# Design review: a minibinder for the MOSC domain of molybdenum cofactor sulfurase

Target, the MOSC domain of Bombyx mori molybdenum cofactor sulfurase: LRLIRQSSNDNRSLKKKKDEDKKLLSLSNQAQYLLINKATVKWLSEKIKDPLFTDDLNHLTDRFRGNLIIEMEQELLEREWHSVIIGNHEFKVEGQCPRCQMVCIDQQTGEKTVEPLRTIAEQFGGKLRFGIYLSYVGTVNKSDDRTLKTYSPIKAI

Starting minibinder, 79 residues: DDEIELNMPDFSLSEVRLEPPGEPFYEFARAIVGGVIYEIMLEFELQESGDIDLGIEIMSKEPSPERERRIADEVIRRL

Predicted complex (target, then binder):
Amino acid sequence: LRLIRQSSNDNRSLKKKKDEDKKLLSLSNQAQYLLINKATVKWLSEKIKDPLFTDDLNHLTDRFRGNLIIEMEQELLEREWHSVIIGNHEFKVEGQCPRCQMVCIDQQTGEKTVEPLRTIAEQFGGKLRFGIYLSYVGTVNKSDDRTLKTYSPIKAI
Amino acid sequence: DDEIELNMPDFSLSEVRLEPPGEPFYEFARAIVGGVIYEIMLEFELQESGDIDLGIEIMSKEPSPERERRIADEVIRRL
């Protein structure tokens, strides 16, 4: 038996990228963002078919510990993105987040489950990737505003 | 001396794309021993040497090191 251990913040393998325009972005471009699409979480809960998750979508969402939570009209869209604009702010996709057994531990009770990892592996060809990493590029209109607002429009490529 | 009922999906490592450098492939199995369910996570990682490392984690509500050893041995035998 081998214990697999990874950081719950999932930042071990990603490097911050230097922005070409350093004078505007020196502090914010060192931050790493983890985007979770609630439509994809809902889709995943329906594949798991366990009331623990289908009756409490926020519980499952919280297991992934994202710091940018969005809701698109369709699941799985974010897995194909290369860049995303949220409101006036542009982000570059740095890759998909590898997940470990920490997502299988209930944060309130400490109970360990085989889900969501079993279903993620089944749906994604044996790969435990869920959520996408973003790095901040800057504003599309050259504003100095660095504030994200809830319900901002989202456009991705 | 309870019998192991091991349910393991059919798969072939030759049909699984194991990418160097080392993004693991995961597969799940289940065993029943003495009425207790053991969930099994298998991790396969291709090393730069060409070896495939196998990780086995066994989870249950009634942990038993003896049963877990027997389950791991049976998993390895079927691989």

The site centered on a hydrophobic patch, target V114, L117, R118 and A121, covered by binder F28. On one side, the binder's second strand ran along the target's G125–L128 loop. On the other, its fourth and fifth strands met target Q101, K112 and V114. All structures here were modeled, so every effect on binding is a prediction rather than a measurement.

Each mutant was built from and compared with the incumbent, the best design up to that point.

## 1. Y26N, F28I, R30A

The Y26N, F28I, R30A mutant scored far below the starting design. Binder Y26 had rested against target L128 and F28 had covered the hydrophobic patch, while R30 had no lasting contact. The mutant could not be placed reliably. Losing both aromatic rings was a plausible cause, though neither was tested alone.

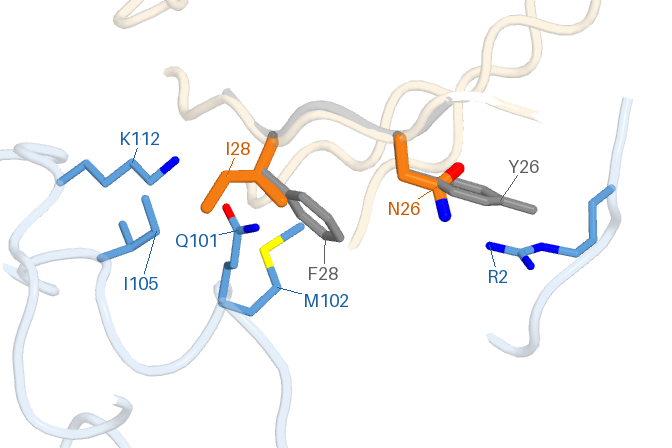
F28I and Y26N (old side chains gray, new orange) with target R2, Q101, M102, I105 and K112 (blue), the old binder overlaid on the new pose. Only one of the repeated predictions is pictured each time, with dashes for its possible hydrogen bonds; the discussion ignores those that don't recur across predictions.

## 2. E23Y, F28Q, I56F, M59E

Together, E23Y, F28Q, I56F and M59E were predicted to weaken binding greatly. Binder E23 had formed a salt bridge with target R129, and F28 and M59 had both touched target V114. No dependable binding mode emerged, perhaps because polar side chains suited that nonpolar surface poorly.

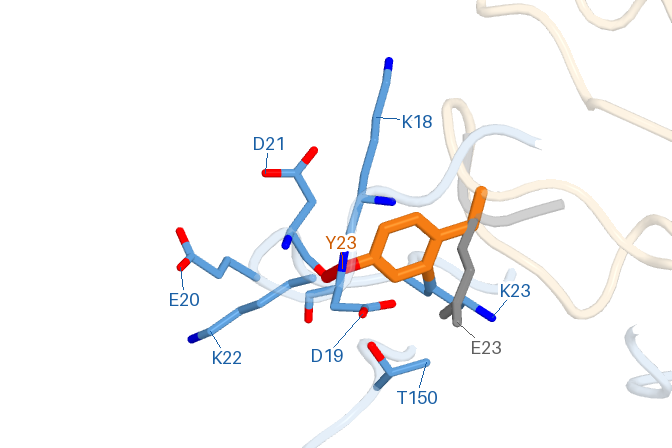
E23Y with target K18–K23 and T150, the old binder overlaid on the new pose.

## 3. E19L, E39D, L46Q

With E19L, E39D and L46Q, the mutant scored about level with the starting design, which remained the incumbent. The shorter binder D39 still touched target V114 but lost the salt bridge to R118. Binder L19 reached target K127, E23 switched its salt bridge from target R129 to K127, and Q46 stayed off the interface. Gains and losses may have canceled.

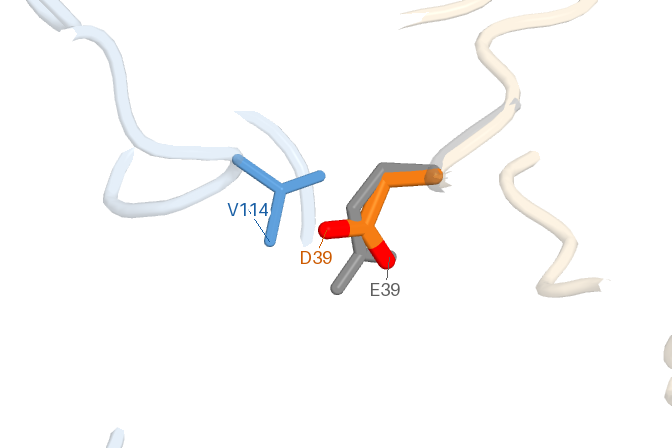
E39D with target V114, the old binder overlaid on the new pose.

## 4. D1Q, E27I, A29P, E39D

The combination of D1Q, E27I, A29P and E39D was predicted to bind more tightly and became the incumbent. Binder D39 again gave up target R118, while E19 gained a salt bridge to target K127. The other substituted residues made no persistent contact, leaving the gain largely unexplained. Proline may have stiffened the loop carrying binder F28.

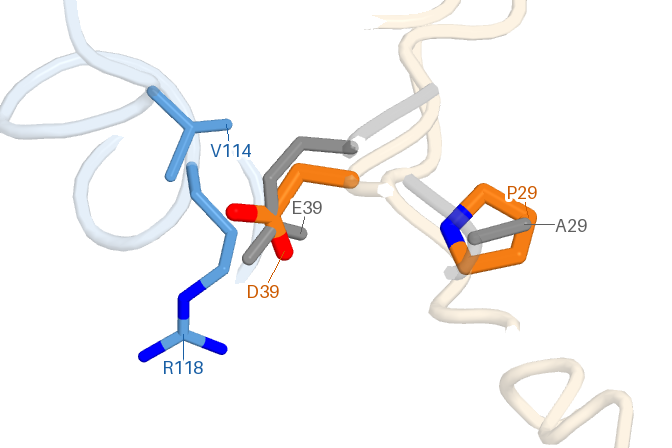
E39D and A29P with target V114 and R118.

## 5. P24L, M41Y, M59Q

P24L, M41Y and M59Q were predicted to destabilize the complex. Binder Y41 kept methionine's contact with target Q101, and Q59 traded target V114 for a hydrogen bond to Q101 and contact with K112. However, the binder shifted, and its positions 23 and 24 lost their backbone hydrogen bonds to target K127, which may have outweighed the new contacts.

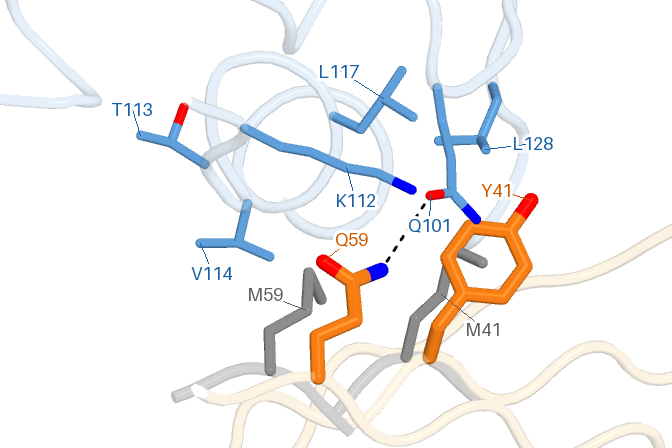
M59Q and M41Y with target Q101, K112, T113, V114, L117 and L128.

## 6. N7E, E19L, M59I

The mutant carrying N7E, E19L and M59I scored slightly above the incumbent and replaced it. Binder I59 lay against target K112 and T113, where methionine had touched V114. Binder L19 gave up the salt bridge to target K127, and E7 stayed clear of the target. A β-branched residue suits a strand, so I59 may have helped, but its effect was not isolated.

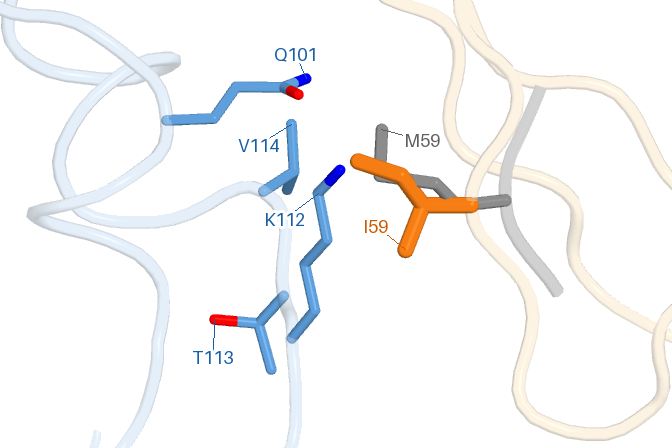
M59I with target Q101, K112, T113 and V114.

## 7. L18G, P24K, F25I

L18G, P24K and F25I were predicted to strengthen binding slightly and were carried forward. Binder K24 preserved the backbone hydrogen bond to target K127, I25 touched target G126 but no longer G125, and G18 lay outside the interface. These contacts offered no clear reason for the gain.

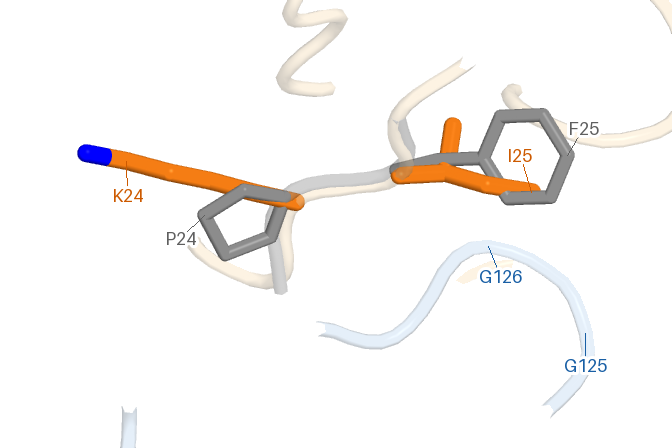
F25I and P24K with target G125 and G126, the old binder overlaid on the new pose.

## 8. D53I, E57N, I59D

With D53I, E57N and I59D, the design was predicted to bind more weakly. By this stage the incumbent's fifth strand also ran along the target's N-terminal segment, with binder D53 salt-bridged to target R2. Isoleucine removed that pairing. Binder N57 hydrogen-bonded to target Q101 but lost glutamate's links to N9 and K112. The binder shifted, and a new salt bridge from its D59 to target K112 apparently did not compensate.

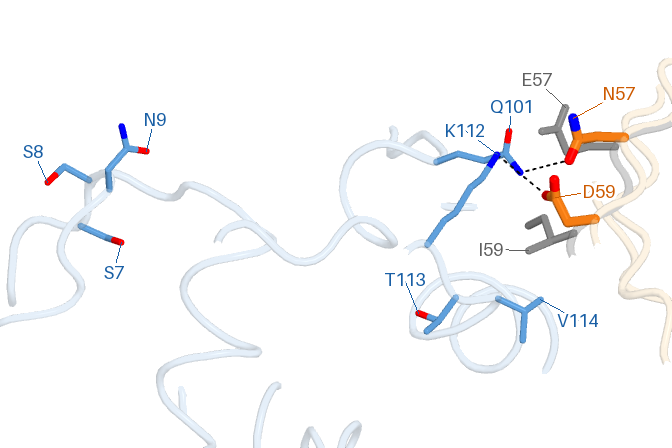
I59D and E57N with target S7–N9, Q101 and K112–V114.

## 9. D53Y, L54W, E57L, K61W

The D53Y, L54W, E57L, K61W mutant scored far below the incumbent. It lacked the acids that had paired with target R2 and K112, and tryptophan replaced a leucine that had fitted against target L1 and L3. Lost charge and added bulk may both have mattered, but the modeled placement was too uncertain to tell.

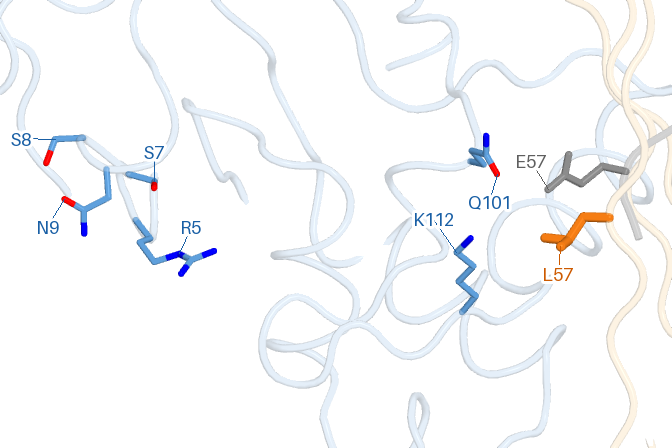
E57L with target R5, S7–N9, Q101 and K112.

## 10. K24N, Y26D, D53Q

K24N, Y26D and D53Q were predicted to destabilize the complex severely. In the shifted binder, D26 still touched target L128, but positions 24 and 26 lost their backbone hydrogen bonds to target K127 and G126. Neutral binder Q53 no longer engaged target R2. Loosening two regions at once probably outweighed a new salt bridge between binder D39 and target R118.

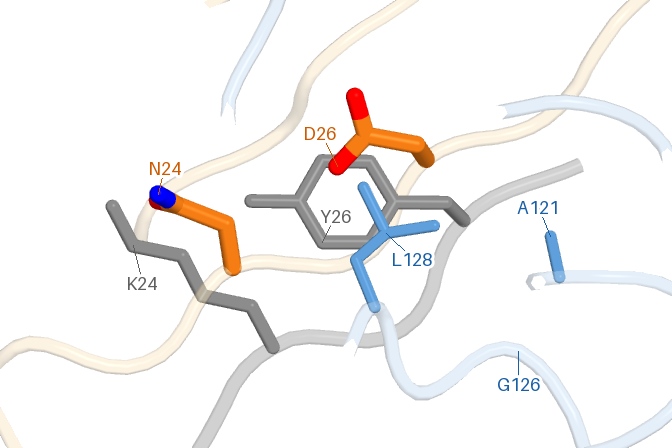
Y26D and K24N with target A121, G126 and L128.

## 11. D53E, G55A, I59M

Combining D53E, G55A and I59M was predicted to weaken binding. The binder shifted, its M59 returned to target V114, and its A55 made no lasting contact. Binder E53 lost target R2 and I4 despite keeping its charge, suggesting that length mattered there, although either accompanying substitution could have displaced the strand.

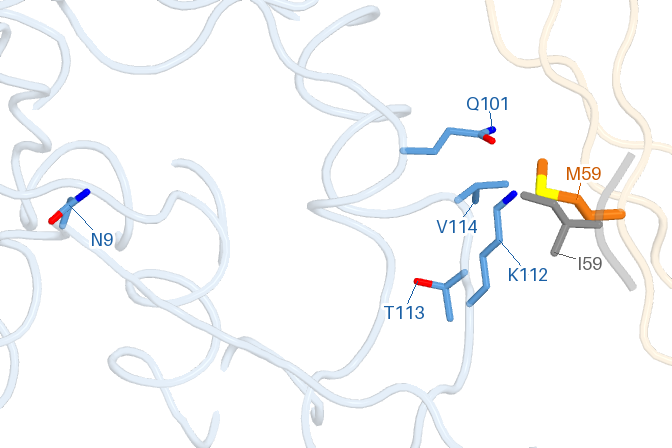
I59M with target N9, Q101 and K112–V114.

## 12. Y26L, I52W, S60L

The mutant with Y26L, I52W and S60L was predicted to bind far more weakly. It adopted a different pose, in which binder L26 touched target Q101 and L128 without the backbone bond to G126. Binder W52 lost isoleucine's contact with target L1 and backbone pairing with R2, and L60 found no partner. Hydrophobicity alone seemed insufficient to preserve the fit.

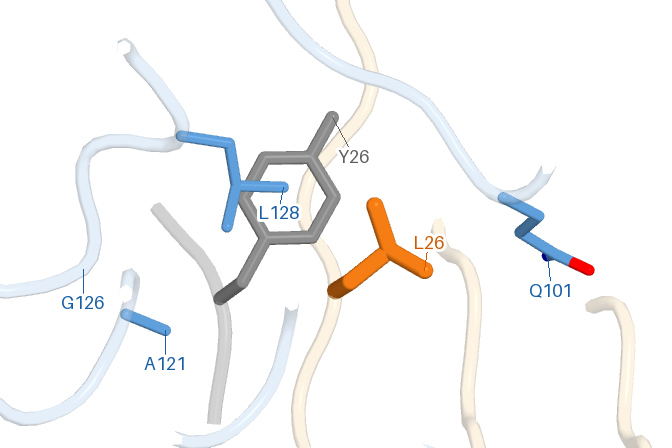
Y26L with target Q101, A121, G126 and L128.

## 13. D39W, Q47Y, L54W

D39W, Q47Y and L54W gave a mutant that scored below the incumbent. Binder W39 reached target R118 as well as V114, while Y47 stayed off the surface. The binder shifted, and its W54 lost both leucine's packing against target L1 and L3 and its backbone bonds to R2 and I4. The large ring may have obstructed strand pairing.

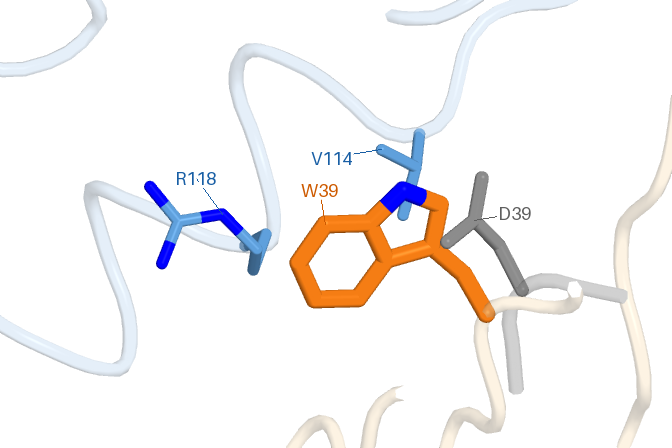
D39W with target V114 and R118.

## 14. L19Q, K24Y, L54F

L19Q, K24Y and L54F were predicted to weaken binding sharply. The binder settled differently, with its Y24 against target C100 instead of K127, and neither Q19 nor F54 in sustained contact. An aromatic residue at binder position 54 again coincided with lost pairing, though K24Y could have shared the blame.

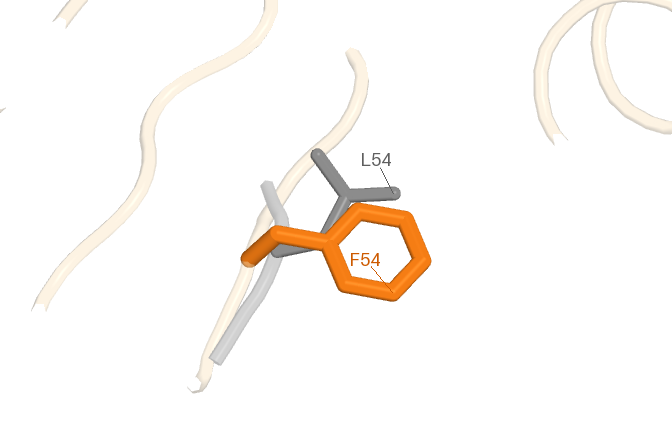
L54F, the old binder overlaid on the new pose, with no target residue near enough to draw.

## What the target wants

The best design was mutant 7: QDEIELEMPDFSLSEVRGLPPGEKIYIFPRAIVGGVIYDIMLEFELQESGDIDLGIEIISKEPSPERERRIADEVIRRL

It carried D1Q, N7E, L18G, E19L, P24K, F25I, E27I, A29P, E39D and M59I. It scored far above the starting design, and its interface was predicted with moderate confidence.

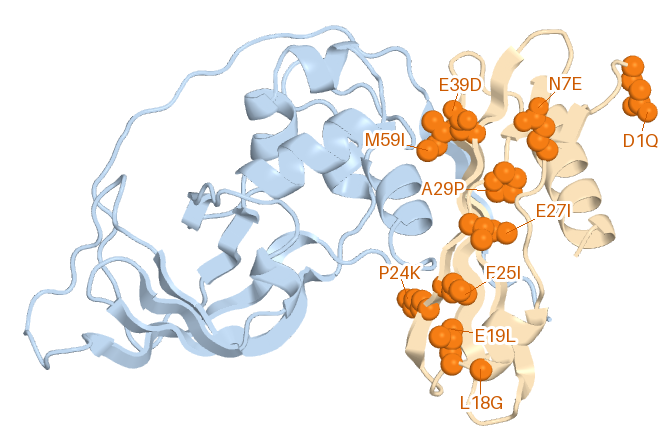
The final complex, with the target pale blue, the binder pale orange and side chains that differ from the start as orange spheres.

Because substitutions always came in groups, preferences at single positions remained inferences. The predictions favored backbone pairing of binder I52, L54, I56 and I58 with the target's R2–N9 segment. Along that strand they favored aliphatic residues at 52 and 54, aspartate at 53 for target R2, glutamate at 57 for target N9 and K112, and, tentatively, isoleucine at 59.

Elsewhere they favored two aromatic anchors, binder Y26 against target L128 and binder F28 on the V114 patch, with backbone bonds to target G126 and K127 intact. Binder position 24 accepted proline or lysine, and position 39 accepted either acid, with no need for a salt bridge to target R118.

The predictions argued against removing either aromatic anchor, placing bulky rings at binder positions 52 or 54, replacing D53 or E57, and making position 59 polar. New side-chain contacts did not appear to repay the loss of backbone-to-backbone pairing.